Mutating a nanobody against a HARE-type helix-turn-helix protein

The target was an HTH HARE-type domain-containing protein from a Verrucomicrobiota bacterium, possibly just one domain of it. The modelled site combined a helical face rich in charged side chains with neighboring loops.

Target sequence: MTKEELIFKKSELQRQIGALKQKVEAIDRVLEMLAEDGPTAASTGRYTKMSVANAIVDFLSRTPGEFMHVSGIAAALKLGGIKSKSPNFTTIVSSTCNRLATGKKQKLVRGKQAGPKTFAFAVPERLDRKE

The binder was a nanobody that began as: EVQLVESGGGVVQPGGSLRLSCVASRIDYTLKQVAWYRQTPGNQRDWLATISRSGSTYYADSVKGRFTVSRDNAKNTVYLQMNSLRPEDTALYYCRDTRYNYWGQGTLVTVSS

The predicted pose of the binder on its target:
């Protein structure tokens, strides 16, 4: 293994650590929300009859403008009782978030960095109202 | 009860730079995810940039490459570095803690040609 190969391997591991930190941050936020709301949010089944798209927008609208990684969004929807036939629900959430962020009536904003694409999304802060 | 406080606004010529700061009014409040916005008269506030608690940054297309958001957690401060300023960047600039929706009163940036 050359010096150059070791440098590349180190940078790839650093990238992976960064991605994992975003996922942990999102899960921590969901855990904090559960502590704030108590058991009613998870036990009420809020998302049992919602589409994935509507549930994503509903969940993120609790904190407009706050970006969250799709792993945390998926966890929150599952805790809210979302029904899904797919074994890869986080992938469903990711593809749905991307669609919602790229349409003419953009409901989500994708987190964009100067570098690699990110999987974090937010509902835009509603700015046409004061109060 | 927490308010945010912006500082660093002023008058600059086109092409100039400014660095804005955002702090909390209470020493015991640690900033969470913080976003920057700007507003011109008669218009909605536009989102510009956001920084997460772990330091991940996100930008609106209109300012990507010219503005950089950063944080110094030891000082509990978030910054917005604005470069290559243009007259259309003239606005009142706000920071916001998105967890609890705490806002500042804004700091004025004027880019005068």
């Amino acid at each position: 293994m050359t010096k150059e190969e070791l440098i590349f391997k180190k940078s790839e591991l650093q990238r992976q650590i960064g991605a994992l930190k975003q996922k942990v941050e999102a899960i921590d936020r969901v855990l904090e929300m559960l502590a704030e709301d108590g058991p009613t949010a998870a036990s009420t089944g809020r998302y049992t009859k919602m589409s994935v798209a509507n549930a994503i927008v509903d969940f993120l609208s609790r904190t407009p403008g706050e970006f969250m990684h799709v792993s945390g969004i998926a966890a929150a929807l599952k805790l809210g009782g979302i029904k899904s036939k797919s074994p890869n629900f986080t992938t469903i959430v990711s593809s749905t978030c991307n669609r919602l962020a790229t349409g003419k009536k953009q409901k989500l904003v994708r987190g964009k960095q100067a570098g690699p694409k990110t999987f974090a999304f937010a509902v835009p802060e509603r700015l046409d109202r004061k109060e | 009860e927490v308010q945010l406080v912006e500082s660093g606004g002023g008058v600059v010529q086109p092409g100039g730079s400014l660095r804005l700061s955002c702090v909390a009014s209470r020493i015991d409040y640690t900033l969470k995810q913080v976003a920057w916005y700007r507003q011109t008269p008669g218009n909605q506030r536009d989102w510009l940039a956001t920084i997460s608690r772990s330091g991940s940054t996100y930008y609106a297309d209109s300012v990507k490459g010219r503005f950089t958001v950063s944080r110094d957690n030891a000082k509990n401060t978030v910054y917005l570095q604005m470069n290559s300023l243009r007259p259309e960047d003239t606005a009142l600039y706000y920071c916001r803690d998105t967890r609890y929706n705490y806002w500042g009163q804004g700091t004025l940036v004027t880019v005068s040609s």

Every structure and change in binding here was predicted, and none was measured. Numbering runs sequentially along each chain, without an antibody scheme. Mutations were always in the binder, and the residues they touched belong to the target. Each design was compared with its parent, the best design so far.

The first design was Thr98Ile in CDR3. The starting nanobody had no reliable docked position, so the threonine had no known partners. With Thr98Ile applied, predicted binding was reduced. The variant did not dock reliably either, leaving the comparison uncertain and unexplained.

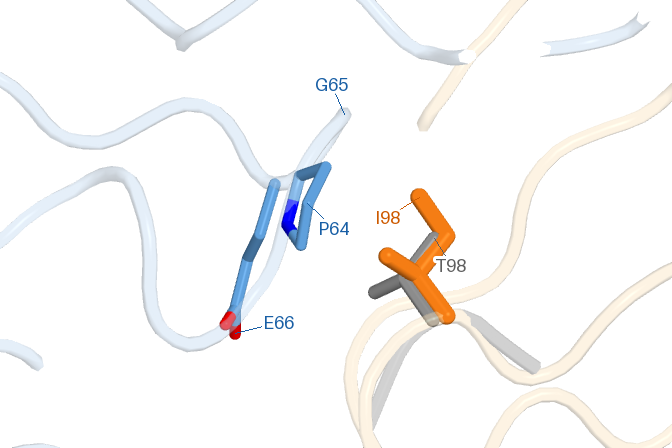
Thr98Ile near target Pro64, Gly65 and Glu66, with the old side chain gray, the new one orange and target residues blue. Each close-up shows one of several predicted models, with close polar atoms joined by dashes; the discussion ignores those that don't recur across predictions.

Ser52Asn changed a CDR2 serine whose contacts were likewise unknown. Basically, it pushed predicted binding downward. Neither version settled on the target, so the same doubt applied.

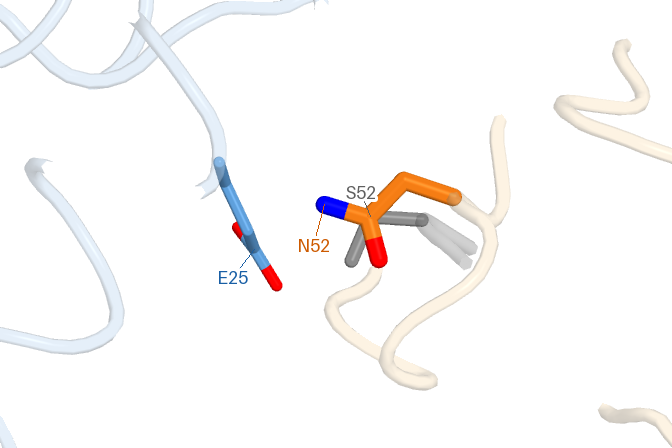
Ser52Asn beside target Glu25.

Ser54Tyr replaced another CDR2 serine with no assignable partners. Introducing it gave an improvement in predicted binding, and this design became the parent. The nanobody now had a defined position, with Tyr54 lying against the helix at Lys21, Val24 and Glu25 and hydrogen bonding to target Asp28. The ring probably covered nonpolar surface beyond serine's reach while still offering a hydroxyl to the acid.

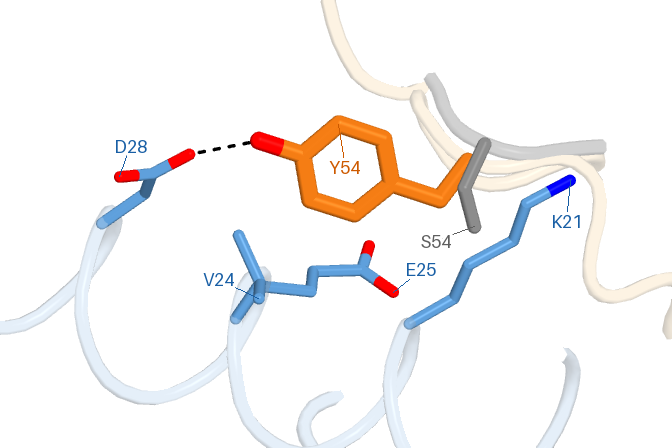
Ser54Tyr with target Lys21, Val24, Glu25 and Asp28.

Gln33Asp altered a CDR1 glutamine that rested on Glu66 and Phe67 and hydrogen bonded to the Phe67 backbone. The computed verdict was that binding worsened. Asp33 formed a salt bridge with Arg29, but lost Phe67 and put its negative charge near Glu66, while binder Arg53 ended up close to the similarly positive Arg29. The new bridge apparently could not cover those costs.

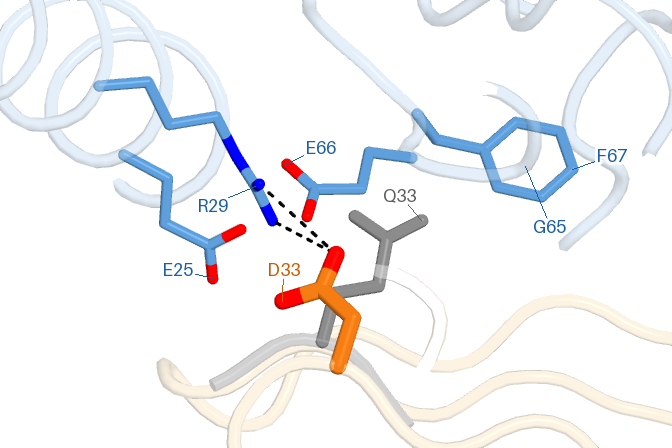
Gln33Asp with target Glu25, Arg29, Glu66 and Phe67.

Arg53Lys, Tyr54Gly and Arg99Gln came together. Arg53 had grazed Glu25 and Glu32, Tyr54 had lain on the helix, and Arg99 in CDR3 had salt bridges to Glu32 and Glu36 despite leaning on Arg29. In the modelled complex, the combination sharply reduced affinity. No dependable placement remained. Losing the ring or the salt bridges could each have mattered.

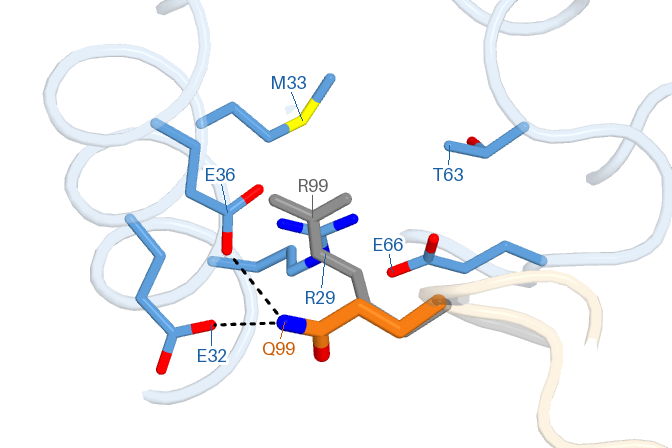
Arg99Gln with target Arg29, Glu32, Glu36 and Glu66.

Gln33Asn shortened the glutamine that reached Glu66 and Phe67. With it in place, predicted binding fell steeply, and the docking became uncertain. Asparagine keeps the amide but is one carbon shorter, which suggested that reach mattered here.

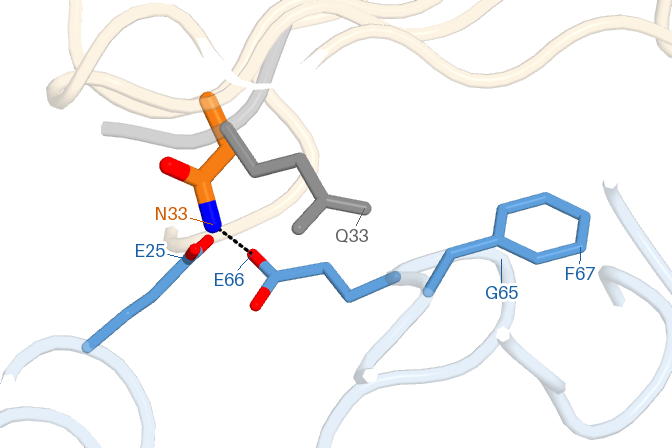
Gln33Asn near target Glu66 and Phe67.

The next design combined Asp28Thr, Tyr54Asp and Arg99Tyr. The binder's Asp28, in CDR1, had no consistent partner, whereas Tyr54 and Arg99 both touched the helix. With all three applied, expected binding was greatly reduced. The model found no convincing arrangement. An acid near target Glu25 and Asp28, plus the loss of a positive charge, plausibly suited this surface poorly.

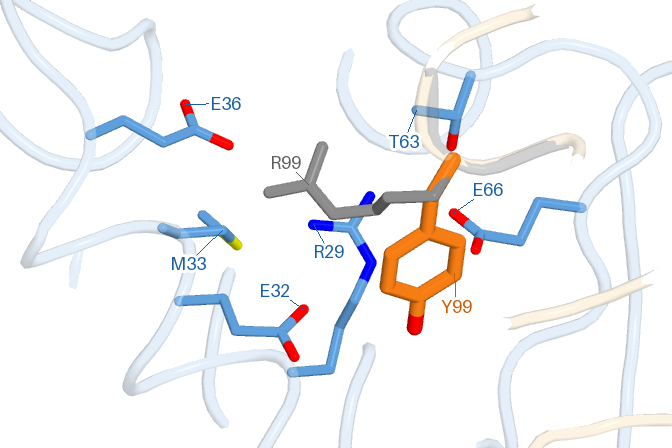
Arg99Tyr laid onto the parent's pose, near target Arg29, Glu32 and Glu36.

Arg53His, Tyr54Glu and Arg96Lys followed. Besides the two CDR2 residues facing the helix, this changed a CDR3 arginine that hydrogen bonded to the Pro64 backbone and formed a salt bridge with Glu125. Together they pushed predicted binding far downward, leaving no trustworthy complex. Glu54 may have been repelled by the helix's acids, though its effect was not isolated.

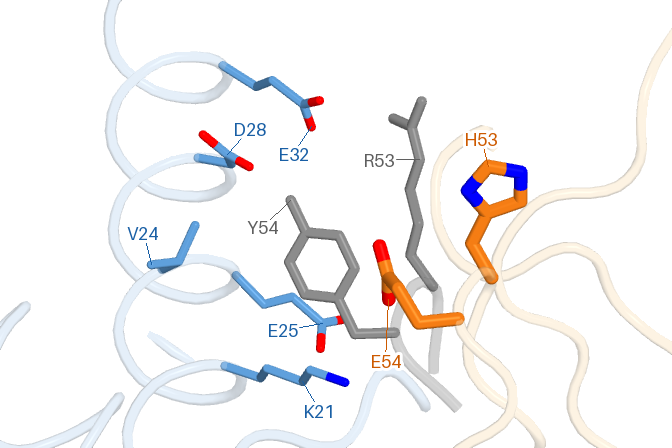
Tyr54Glu and Arg53His with target Val24, Glu25, Asp28 and Glu32.

Arg96Pro changed only the arginine linking Pro64 and Glu125. Introducing it brought a large decline in computed binding, and the nanobody lost its defined position. Proline could supply neither the charge nor the hydrogen bond, and might also have distorted the backbone.

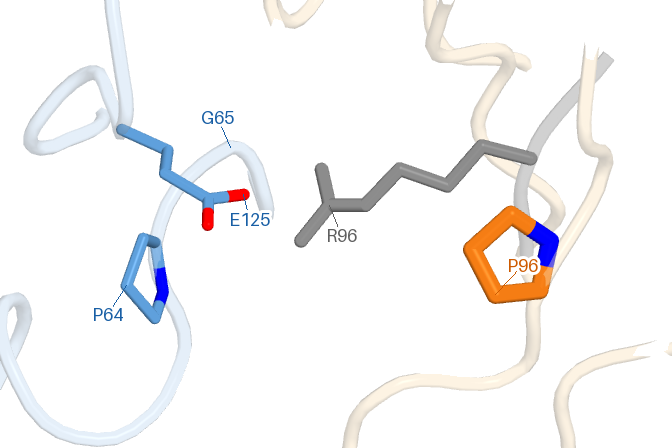
Arg96Pro with target Pro64, Gly65 and Glu125.

Thr57Ser trimmed a CDR2 residue that only brushed Lys112, Gln113 and Ala114. The modelled verdict was weaker binding. Serine brushed the same residues, so the contacts did not explain the drop.

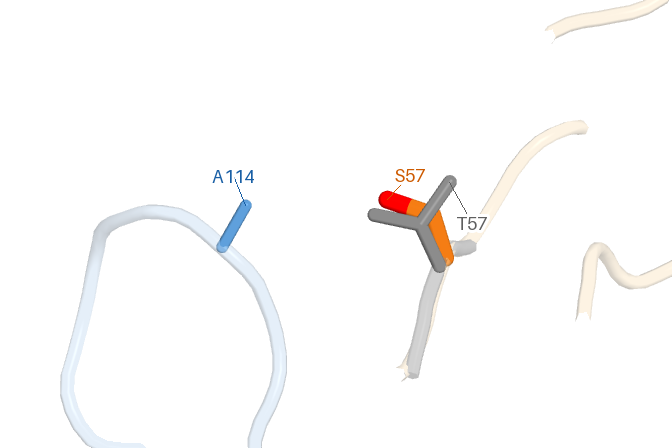
Thr57Ser near target Ala114.

Thr57Lys, Tyr58Met and Tyr59Asp rewrote a stretch of CDR2. Thr57 and Tyr59 made only glancing contact around Lys112, while Tyr58 sat against Phe67, Gly111, Gln113 and Ala120. For the complex, this was predicted to be a strongly affinity-reducing change. The docking was no longer credible. Losing the well-packed Tyr58 ring was one possible cause among several.

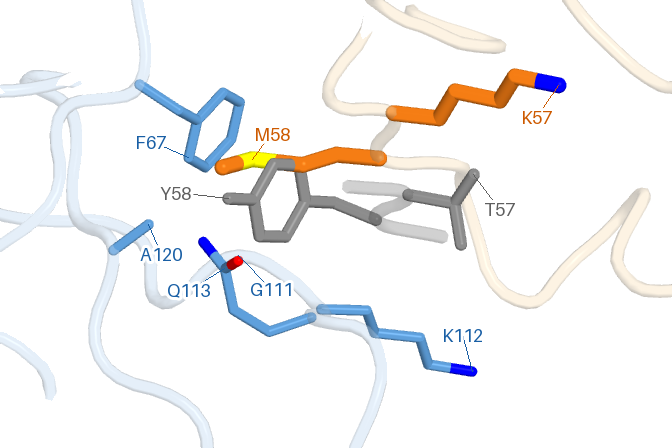
Tyr58Met and Thr57Lys with target Phe67, Gly111, Lys112, Gln113 and Ala120.

Arg96Ile put a branched hydrocarbon where arginine had reached Pro64 and Glu125. With it in place, expected binding fell a long way, with no clear bound position. Isoleucine lacks proline's backbone constraint, so the two results together pointed to the loss of arginine's polar contacts.

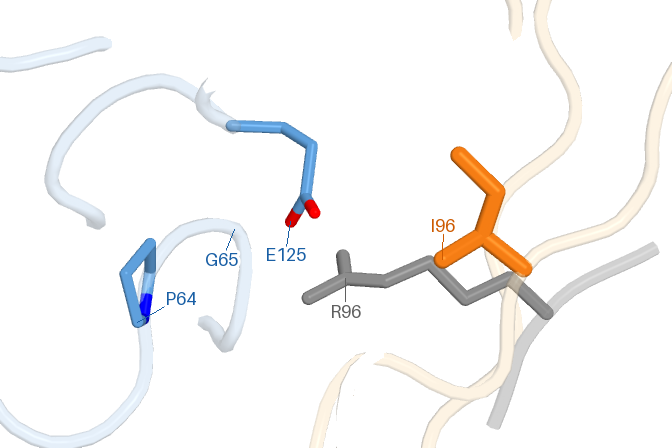
Arg96Ile with target Pro64, Gly65 and Glu125.

Tyr59Trp enlarged a ring that had only skimmed Lys112. With it applied, predicted binding was enhanced, and the design became the parent. Trp59 lay against Gln113 and Ala114, and its backbone hydrogen bonded to that of Lys112, although binder Tyr58 gave up its contact with Gln113. The broader ring seemed to seat this stretch more snugly along the target loop.

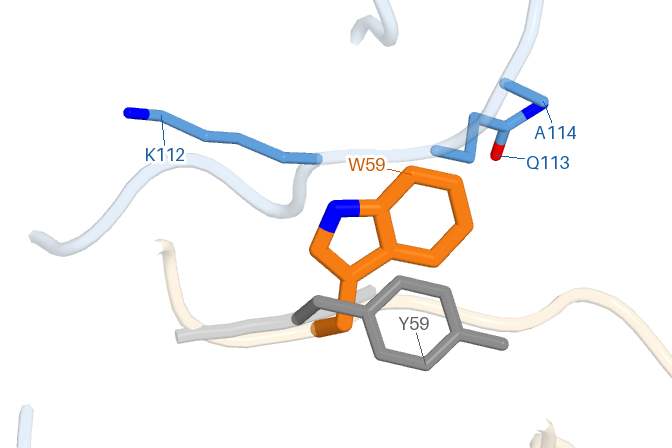
Tyr59Trp with target Lys112, Gln113 and Ala114.

Arg53Lys, Tyr58Ser and Trp59Asn were tried next. In this parent, Arg53 had a salt bridge to Glu32, Tyr58 touched Phe67, Gly111 and Ala120, and Trp59 lined the Lys112 loop. The trio drove computed binding sharply downward, and no reliable complex emerged. Replacing two rings with small polar groups probably removed much of the packing, though their shares could not be separated.

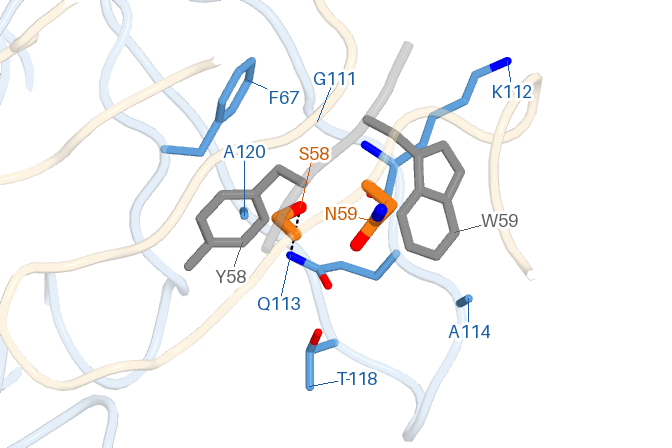
Tyr58Ser and Trp59Asn with target Phe67, Gly111, Lys112, Gln113, Ala114 and Ala120.

Tyr58Arg changed just the tyrosine resting on Phe67, Gly111 and Ala120. Introducing it produced a major decline in predicted binding, and the placement became doubtful. A flexible, charged chain was presumably a poor substitute for a flat ring on this largely nonpolar patch.

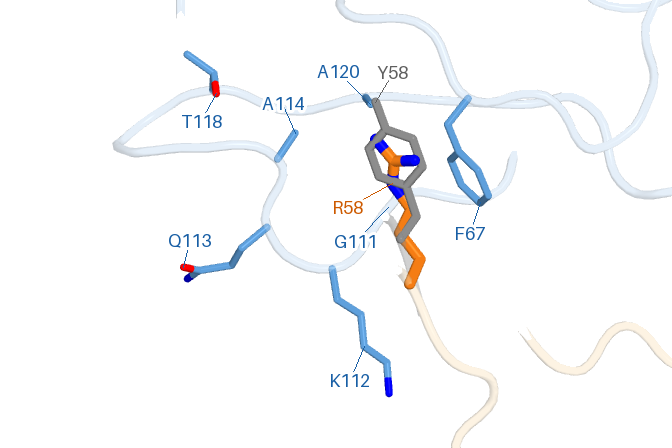
Tyr58Arg with target Phe67, Gly111 and Ala120.

Leu31Phe, Arg53Lys and Ser56Ala formed another triple. Leu31 in CDR1 had no lasting contact, Arg53 paired with Glu32, and Ser56 in CDR2 grazed Gln22. The predicted verdict was improved binding, so all three were carried forward. Phe31 still had no regular partner, Lys53 traded the salt bridge for a hydrogen bond from its backbone to Glu25, and Ala56 packed against Gln22. Binder Tyr58 also gained a hydrogen bond to Gln22. CDR2 may have settled closer to the helix, but no single mutation could be credited.

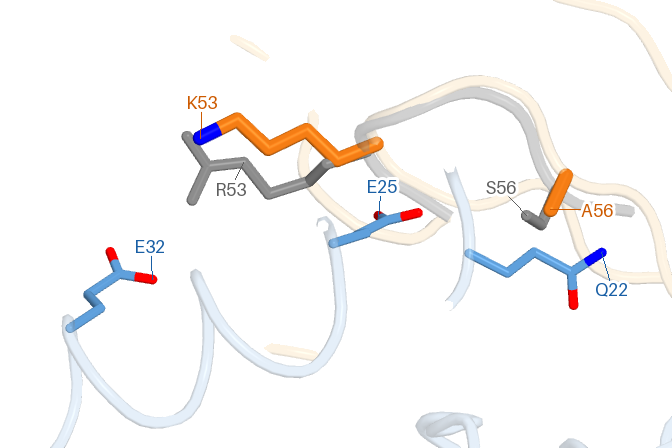
Arg53Lys and Ser56Ala with target Gln22, Glu25 and Glu32.

Gln33Arg lengthened and charged the residue touching Glu66 and Phe67. In the model, this variant greatly reduced affinity and had no settled position, despite the nearby acid. With aspartate, asparagine and arginine all predicted to be worse, glutamine's particular length and neutral amide appeared to matter.

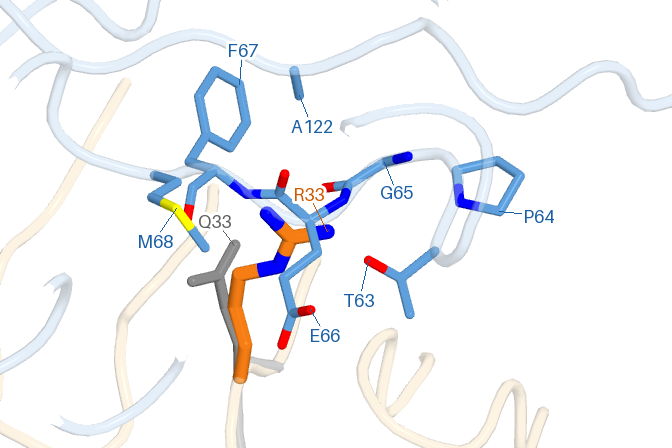
Gln33Arg laid onto the parent's pose, near target Gly65, Glu66 and Phe67.

Ser52Tyr, Tyr54Met and Tyr58Trp altered three CDR2 contacts. Ser52 hydrogen bonded to Glu25, Tyr54 to Glu25 and target Asp28, and Tyr58 to Gln22 while packing against Phe67. With these in place, predicted binding fell heavily, and the docking could not be trusted. Lost hydrogen bonds and crowding by larger rings were both plausible causes.

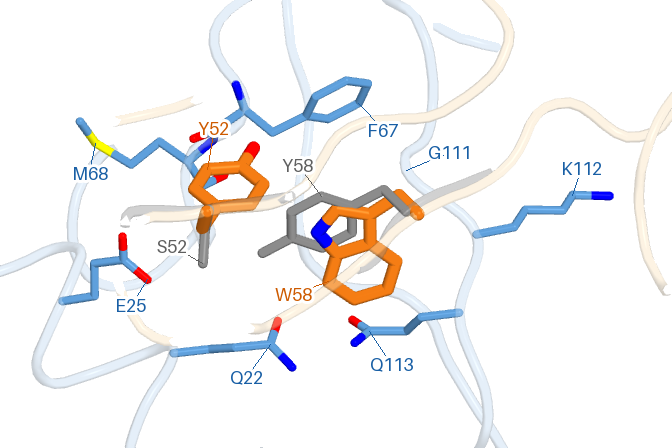
Tyr58Trp and Ser52Tyr laid onto the parent's pose, with target Gln22, Glu25 and Phe67.

The best design overall carried Leu31Phe, Arg53Lys, Ser54Tyr, Ser56Ala and Tyr59Trp. It had a confidently modelled interface and was predicted to bind far better than the start.

Its sequence was: EVQLVESGGGVVQPGGSLRLSCVASRIDYTFKQVAWYRQTPGNQRDWLATISKYGATYWADSVKGRFTVSRDNAKNTVYLQMNSLRPEDTALYYCRDTRYNYWGQGTLVTVSS

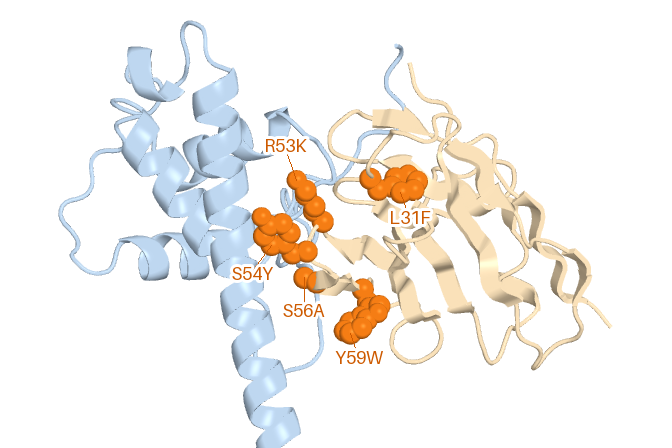
The final complex, with the target pale blue, the binder pale orange and side chains that differ from the start as orange spheres.

For this target, the predictions favored three aromatic residues in the binder's CDR2: tyrosine at 54 to cover Val24 and hydrogen bond to target Asp28, tyrosine at 58 against Phe67, and tryptophan at 59 along Lys112 to Ala114. Small residues at 52 and 56 fitted beside Glu25 and Gln22. Elsewhere they favored glutamine at 33 for the Phe67 backbone and arginine at 96 for Pro64 and Glu125.

Binder Arg99 paired with Glu32 and Glu66 in the final model, though it was never mutated alone. The framework added untested contacts, with Trp47 on Phe67 and Val109, Tyr37 on Glu125, Arg45 and Trp103 on Leu127, and Asp61 bridging to Lys112.

The predictions argued against changing the length or charge at binder position 33, removing the charge at 96, putting arginine at 58 or trimming Thr57 to serine. More tentatively, since the evidence came from combined mutations, they disfavored acids at 54 and small polar residues in place of the CDR2 rings.